The target was the glycine cleavage system H protein from Chloroflexota.

Target sequence: MDPRELRYAESHEWVFEKDGIATVGITDFAAARLGDIVFLELVSVGSKVKQFEKLGELESVKAVAVIFSPLSGEVVAVNEALKEEPDLVRKDPFGESWLVKLTADDVSELNNLMSFQEYQEFISRQEG

Starting nanobody, numbered sequentially along the chain: EVQLVESGGGLVQAGGSLRLSCVASGITIGDHAIAWYRQPPGNERDWVATIFTGATTYADSVKGRFTVSRDNAKNTLYLQMNSLEPEDTATYYCWDYFHFIWGQGTLVTVSS

Co-folded model of the target and the binder:
């Protein structure tokens, strides 16, 4: 995925929507801050979620964090590779480590998310 | 020092109410996602509620009973807990999604 084409949540999920299907992952910023991921739980295929509702939970050596959906929809796929290698989330955050795919019930919800530039500005505020 | 400090816990009868506070020092918590979690005795830490700058979300078990809010001038996150049940007994923590830190926890005990 090209990070410049994504939309971003305050809880550090990214989303790419095309033709009513949204692919969701976590950013490299969050993955770096969490460190080694030792456990990942995701909602099941068929689950219905609202924007900013729980999609799953990940555990690192440093923290436990809930993953929130960036869009409302129904989960149509879960990345099974992450069951075998949870730390792939940290190693390839914009690539093969997408978390779920869901239908996008209301694409206007993308307007509640940050662009790449807005997200970069958001995370840079800790600098100074 | 950088820290989050929860307070407002205590012993309450079932059906009662409590308001928890999470005060931040050394960091600002008003412009990003911050959450409440709880750890029931002998159990793992469970998510309770999250406040985003434009939205608020709740675990199903607390919807309609708990309300999260924040006061940016006081750098404080609140959790208003109403209609408390014994199953709400837990140590309650705040979690900062931007700084990736936990608070120290405050114990809530709900008696039947």
């Amino acid at each position: 995925m090209d990070p410049r084409e994504l939309r971003y949540a305050e809880s550090h999920e990214w989303v790419f929507e095309k033709d009513g299907i949204a692919t969701v992952g976590i950013t490299d910023f969050a993955a770096a801050r969490l460190g080694d991921i030792v456990f990942l739980e995701l909602v099941s295929v068929g689950s219905k979620v609202k924007q900013f509702e729980k999609l799953g939970e990940l555990e690192s050596v440093k923290a436990v964090a809930v993953i929130f959906s960036p869009l409302s929809g129904e989960v149509v796929a879960v990345n099974e590779a992450l069951k075998e290698e949870p730390d792939l989330v940290r190693k390839d955050p914009f690539g093969e480590s997408w978390l779920v795919k869901l239908t996008a019930d209301d694409v206007s919800e993308l307007n509640n998310l940050m662009s790449f530039q807005e997200y970069q500005e958001f995370i840079s505020r800790q600098e100074g | 020092e950088v820290q989050l400090v929860e307070s407002g816990g205590g012993l309450v009868q079932a059906g009662g109410s409590l308001r928890l506070s999470c005060v931040a020092s050394g960091i600002t918590i008003g412009d990003h996602a911050i959450a409440w979690y709880r750890q029931p005795p002998g159990n793992e830490r469970d998510w309770v509620a999250t406040i985003f700058t434009g939205a608020t979300t709740y675990a199903d078990s607390v919807k309609g009973r708990f309300t999260v809010s924040r006061d940016n001038a006081k750098n404080t996150l609140y959790l208003q807990m109403n209609s408390l049940e014994p199953e709400d007994t837990a140590t309650y923590y705040c979690w900062d999604y931007f700084h990736f830190i936990w608070g120290q926890g405050t114990l809530v005990t709900v008696s039947s």

All structures and binding outcomes here are computer predictions, not measurements.

## Trial 1: D31Q

D31Q presumably made the binder inferior to the template, the best design so far and at this point the starting nanobody. In CDR1, D31 had formed a salt bridge with R125 on a target helix. The neutral glutamine found no steady partner, and binder T57 also stopped packing against target F52. Losing the hold on R125 with nothing in exchange was the likely cost.

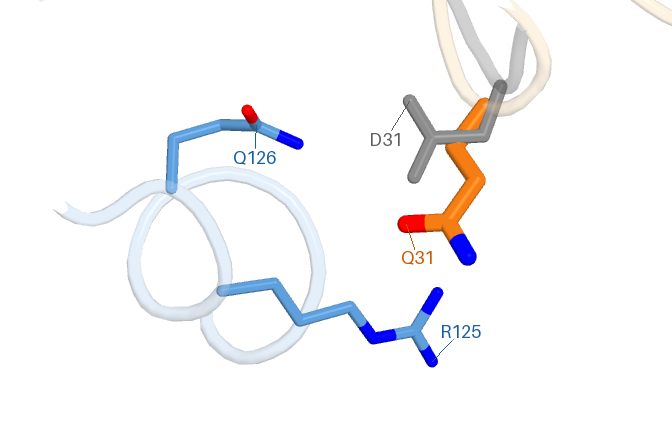
D31Q near target R125 and Q126, with the old side chain in gray, the new one in orange and the target's residues in blue. The close-ups each come from a single predicted structure, whose polar contacts are dashed; the description keeps to bonds found in a majority of the models.

## Trial 2: F52D

Modelled with the target, the F52D variant seemed a far weaker binder. The binder's F52, in CDR2, had lain against target E10, S11, F68 and the target's own F52. With aspartate there, no reliable binding mode emerged. I suspect that removing the ring from its aromatic neighbours and bringing a negative charge near target E10 both hurt.

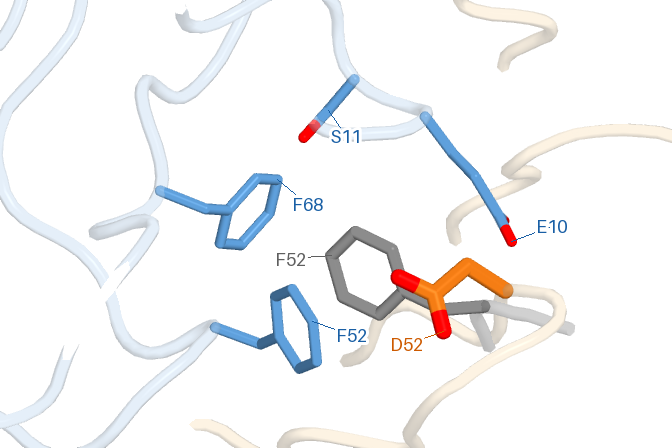
F52D laid onto the earlier design's pose, with target E10, S11, F52 and F68.

## Trial 3: T50R

Against the template, T50R was predicted to be far worse. T50, also in CDR2, had rested on F68 in a target strand, and the arginine variant could not be placed with confidence. A long, charged side chain probably had no room where the small threonine had met that ring.

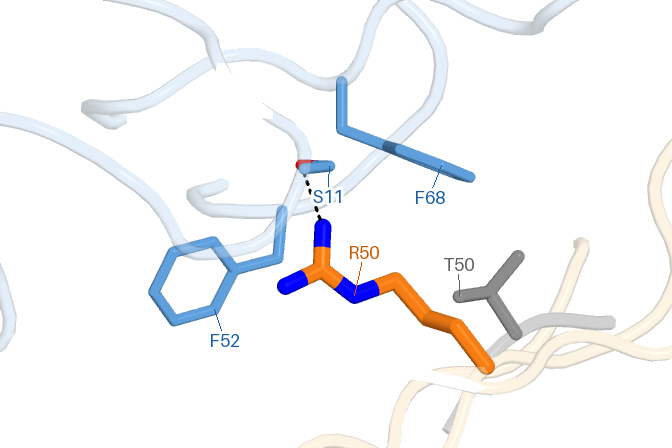
T50R beside target S11, F52 and F68.

## Trial 4: F52L

For binding the target, F52L was expected to fall short of the template. Leucine still packed on target F52 but lost the ring's contacts with E10, S11 and F68. Nearby, binder T53 and T57 stopped packing on target E10 and F52, respectively. Hydrophobicity alone was apparently not enough, since the smaller side chain did not span the patch.

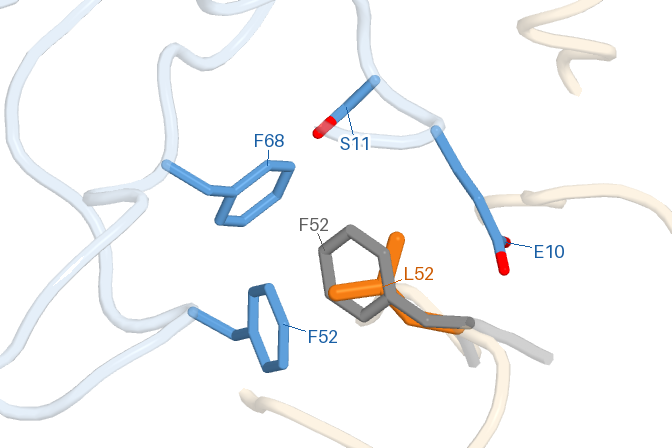
F52L among target E10, S11, F52 and F68.

## Trial 5: A55S

The A55S variant came out as a weaker binder in the modelled complex. A55 in CDR2 had packed against target F52, whereas serine only grazed it. Alanine's methyl group probably suited that aromatic surface better than a hydroxyl, which is costly to take out of water without a hydrogen-bonding partner.

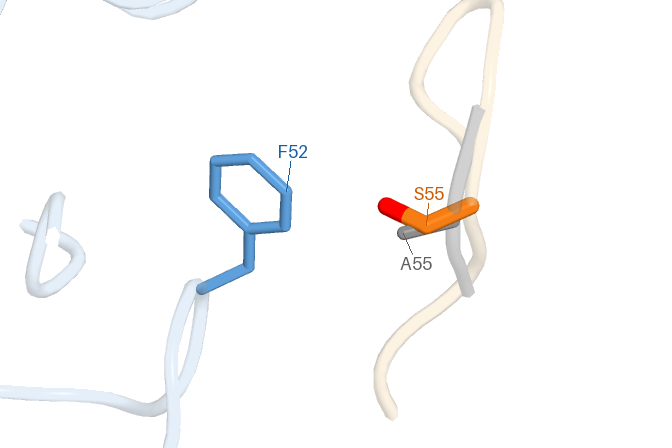
A55S next to target F52.

## Trial 6: H99T

Set against the template, H99T was computed to be better. The CDR3 histidine had only brushed target R33 and Q126, and threonine made similarly marginal contact with E127. Binder W95 also lost its packing on target A63. These contacts did not explain the gain. The variant became the new template.

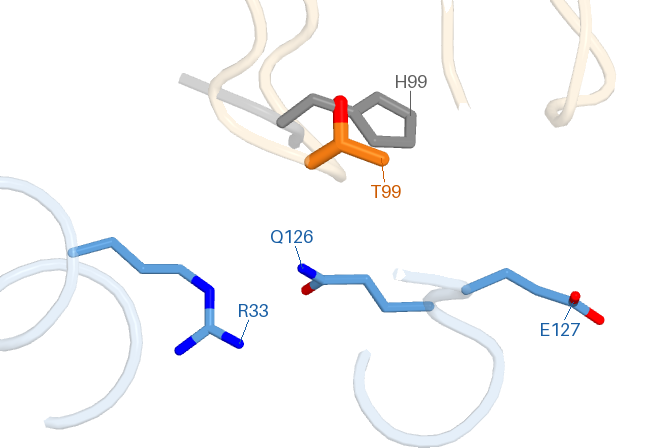
H99T with target R33, Q126 and E127.

## Trial 7: Y97R

Y97R presumably left the binder far inferior to the template. Y97 in CDR3 had packed on target S11 and F68, and its backbone had hydrogen-bonded to H12. The arginine variant settled into no convincing complex, so there were no new contacts to interpret. In this background, arginine apparently could not stand in for the tyrosine.

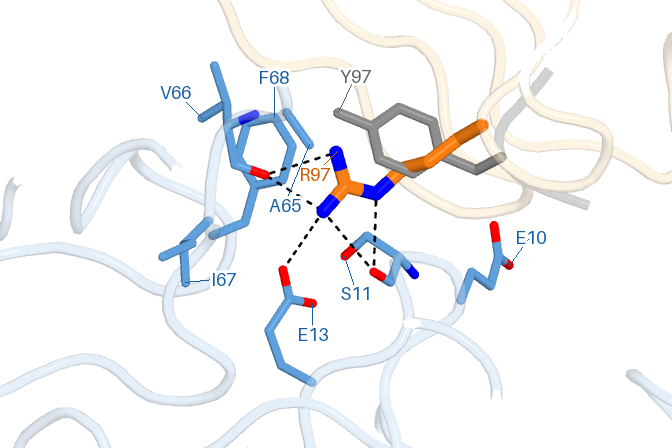
Y97R amid target E10, S11, E13, A65, V66, I67 and F68.

## Trial 8: T53Y

In the model, the T53Y variant appeared to be a much weaker binder. T53 in CDR2 had hydrogen-bonded to E10, in a target loop, through both its backbone and its side chain. With tyrosine, the binder's position became uncertain. The bulky ring would carry its hydroxyl much farther out, probably spoiling this close pairing.

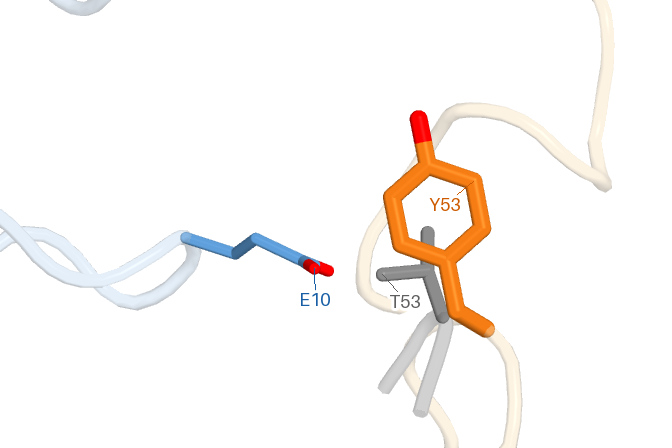
T53Y overlaid on the earlier design's pose, beside target E10.

## Trial 9: Y97E

The prediction for Y97E was far worse than for the template. No dependable complex was found once glutamate replaced the tyrosine that had packed on target S11 and F68. Besides giving up the ring, the change would put a carboxylate near target E10 and E13, so repulsion plausibly contributed.

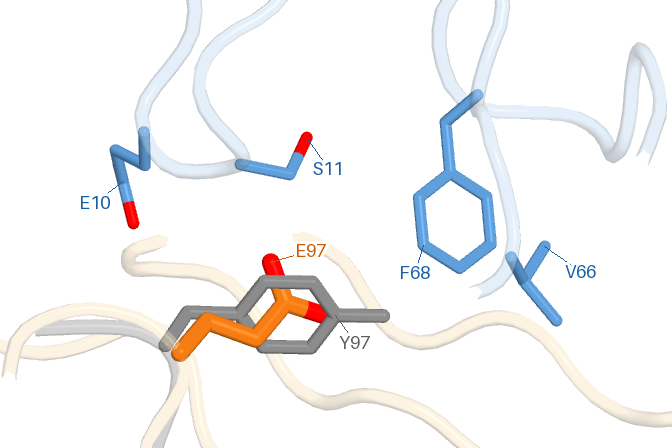
Y97E placed on the earlier design's pose, with target E10, S11, V66 and F68.

## Trial 10: I34M

In terms of predicted binding, I34M made the binder superior to the template. Neither isoleucine nor methionine at this CDR1 position made steady contact with the target. An effect on the nanobody's internal packing was possible, but the interface offered no explanation. M34 was carried forward alongside T99.

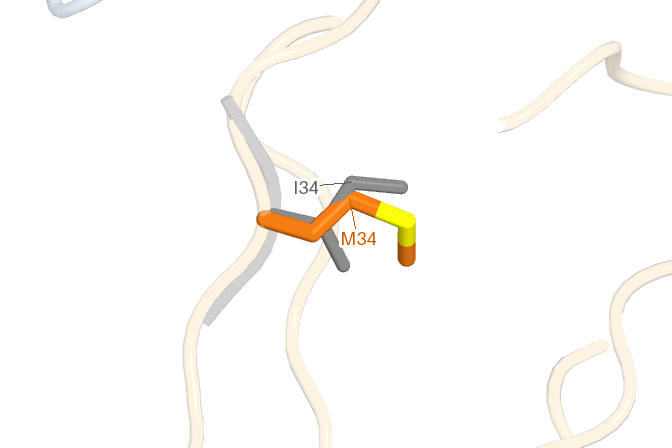
I34M, with no target residue close enough to be drawn.

## Trial 11: T99H

Modelled in the complex, the T99H variant seemed about as good a binder as the template. Threonine had no steady target contact by now, and the restored histidine only skimmed target Q126. With M34 present, the earlier advantage of threonine was no longer evident, suggesting that this position mattered little directly. The template kept T99.

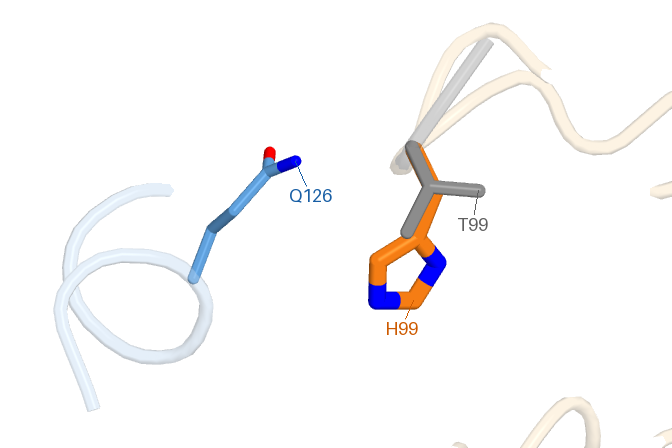
T99H near target Q126.

## Trial 12: T53H and F100E

Relative to the template, T53H with F100E was predicted to be far worse. Binder T53 had hydrogen-bonded to and packed on target E10, while F100 in CDR3 had nestled against target H12, A30, R33 and L34. The variant gave no trustworthy pose. Histidine may have disturbed the fit at E10, and glutamate seemed ill-suited to a partly nonpolar patch, but the two effects could not be separated.

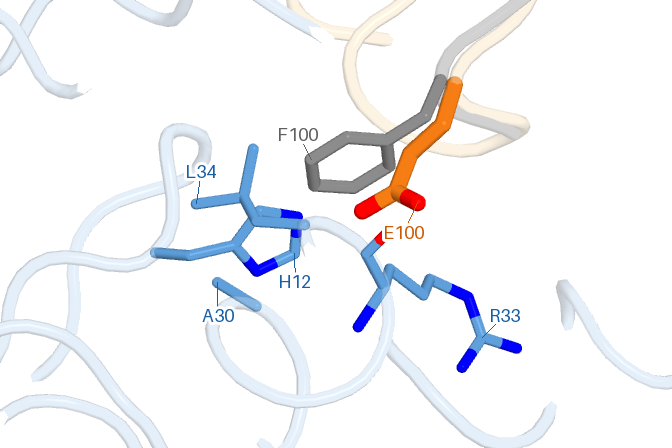
F100E laid onto the earlier design's pose, with target H12, A30, R33 and L34.

## Trial 13: F52W

F52W presumably made binding far poorer than the template's. The phenylalanine had fitted against target E10, S11, F52 and F68, but with tryptophan the complex could not be modelled confidently. The larger ring system probably overfilled the site. Taken with the leucine result, this pointed to a need for a particular size and shape.

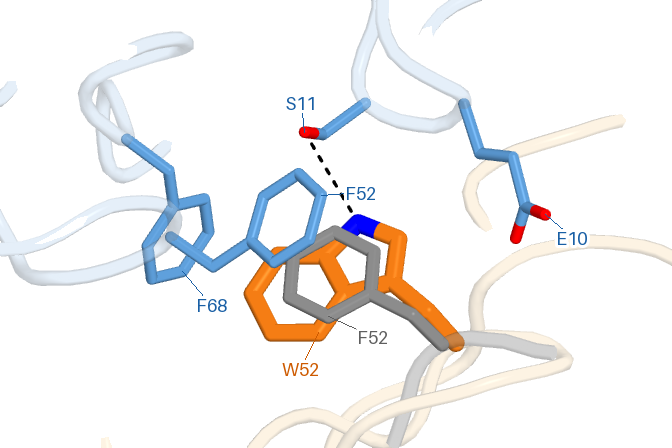
F52W with target E10, S11, F52 and F68.

## Trial 14: F98L

The F98L variant appeared to be a stronger binder when modelled with the target. In the template, F98 in CDR3 had packed on F122 and Q126 of the target's C-terminal helix. Leucine kept these contacts and also reached I123 and R125. Its branched side chain may have settled along the helix more readily than a flat ring. L98 joined the template.

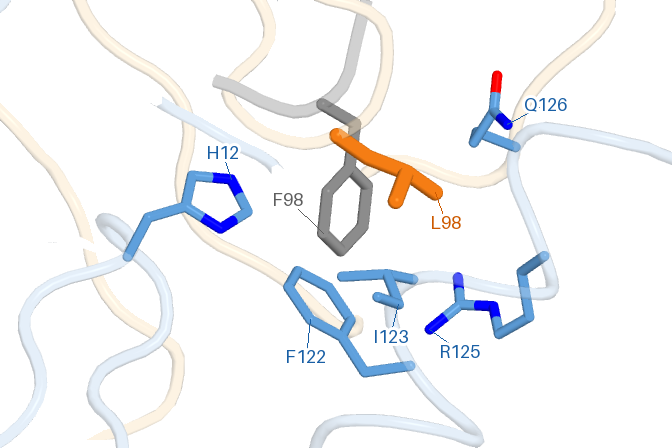
F98L against target H12, F122, I123, R125 and Q126.

## Trial 15: F52L

Compared with this updated template, F52L was computed to be worse. Leucine again kept only the packing on target F52, giving up E10, S11 and F68. Binder A33 gained contact with target E10, but T53 lost its packing there and the salt bridge from binder D31 to target R125 disappeared. The changes accumulated elsewhere had apparently not relieved the need for phenylalanine.

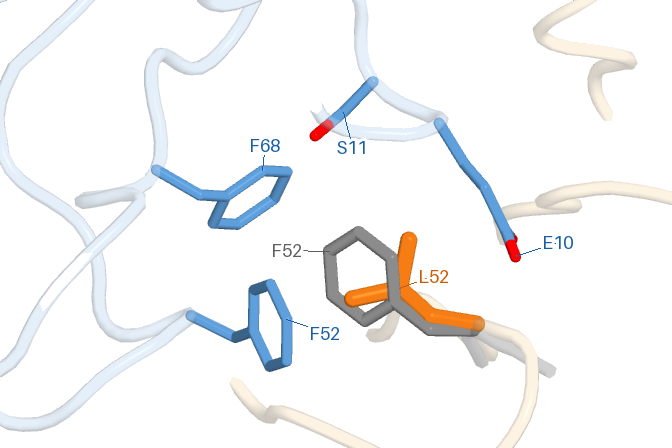
F52L in the updated template, with target E10, S11, F52 and F68.

## Trial 16: D31G and Y97R

Together, D31G and Y97R presumably made the binder superior to the template. G31 exchanged the salt bridge with target R125 for a hydrogen bond from its own backbone. R97 kept tyrosine's packing on target S11 and F68 and the backbone hydrogen bond to H12. It added hydrogen bonds to the backbones of target S11 and V66, and a salt bridge with E13. Binder W95 and T99 gained packing on target A65 and Q126, respectively, while binder A33 lost a backbone hydrogen bond to target E10.

Arginine looked well matched to this acidic site, yet Y97R alone had been predicted far worse in trial 7. The binder now also carried G31, M34 and L98, any of which might have helped accommodate it. Neither change could be credited separately, and both were carried forward.

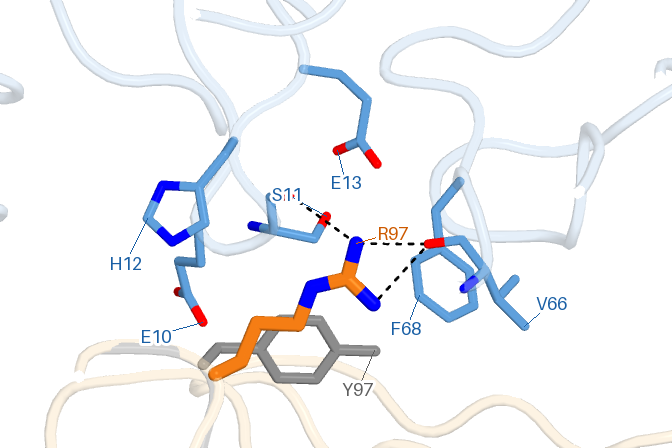
Y97R among target E10, S11, H12, E13, V66 and F68.

## Trial 17: F52Y and R97N

The variant with F52Y and R97N seemed a far weaker binder in the model, and had no well-defined pose. Tyrosine added a hydroxyl to the ring that had packed on target E10, S11, F52 and F68, possibly crowding it. Asparagine, short and neutral, could not reproduce arginine's salt bridge with target E13 and was unlikely to bridge the S11 and V66 backbones. Either change, or both, could have been responsible.

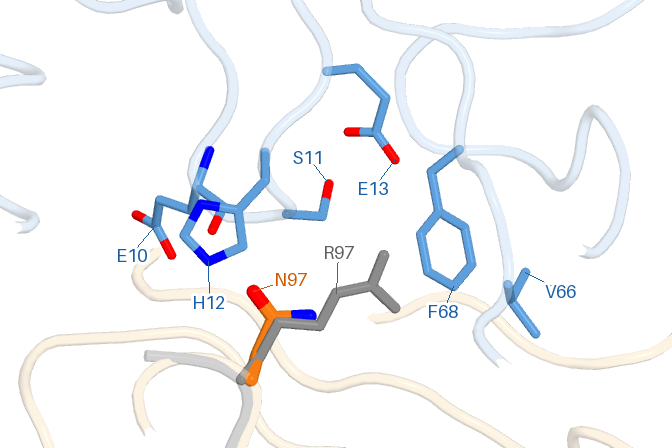
R97N with target E10, S11, H12, E13, V66 and F68.

## Trial 18: L98K

Against the template, L98K was predicted to be far worse. Leucine had packed on target F122, R125 and Q126. Lysine packed only on F122 and, although it hydrogen-bonded to that residue's backbone, brought its positive charge close to R125. Binder F52 and T53 also lost packing on target E10, and T99 on target Q126. Repulsion and poorer packing probably outweighed the new bond.

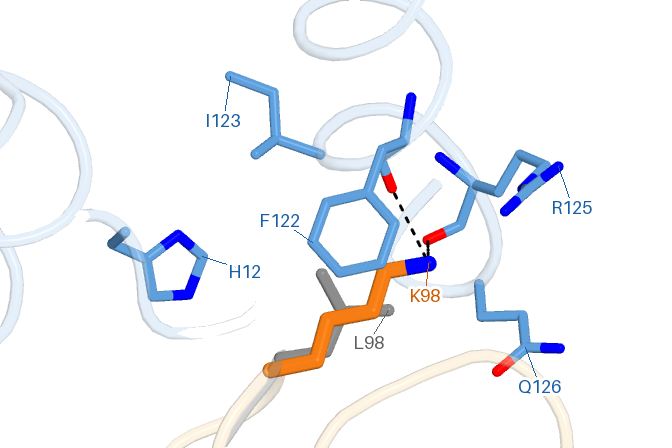
L98K beside target H12, F122, I123, R125 and Q126.

## What the predictions favor

The best design came from trial 16. It carried D31G, I34M, Y97R, F98L and H99T, and was predicted to bind far better than the starting nanobody, with a confidently modelled interface.

Final sequence: EVQLVESGGGLVQAGGSLRLSCVASGITIGGHAMAWYRQPPGNERDWVATIFTGATTYADSVKGRFTVSRDNAKNTLYLQMNSLEPEDTATYYCWDRLTFIWGQGTLVTVSS

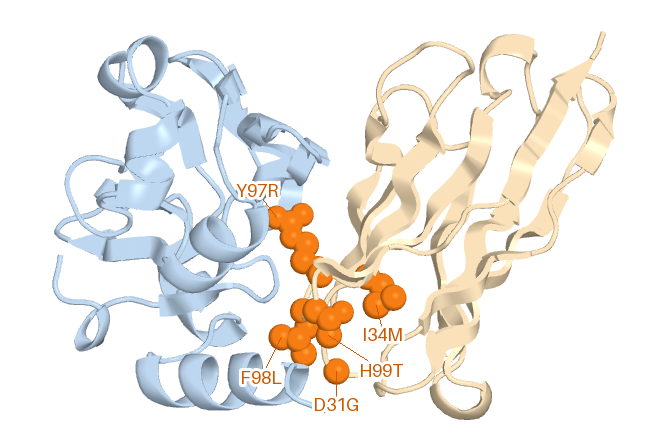
The whole final complex, with the target in pale blue, the binder in pale orange and the side chains that differ from the start as orange spheres.

In CDR2, the predictions favored a close fit to the target's E10 loop and its aromatic F52 and F68. That meant phenylalanine at binder position 52, small threonines at 50 and 53, and alanine at 55. Framework W47 packed on target K54, V66 and F68, and Y37 hydrogen-bonded to the V64 and V66 backbones, though neither was varied.

In CDR3, they favored leucine at 98 against the target's C-terminal helix. Position 97 needed a large side chain that packed on target S11 and F68: tyrosine served, and arginine also reached E13, but was favored only with G31, M34 and L98 present. F100 covered the patch around target A30 and L34, although it was never changed alone. In CDR1, keeping a hold on target R125 from position 31 seemed useful. M34 and T99 were retained without a clear structural reason.

The predictions argued against extra bulk at binder positions 50 and 53, a smaller or larger side chain at 52, and a hydroxyl at 55. Above all, they disfavored placing like charges together: acids at 52 or 97 near the target's glutamates, or lysine at 98 beside target R125.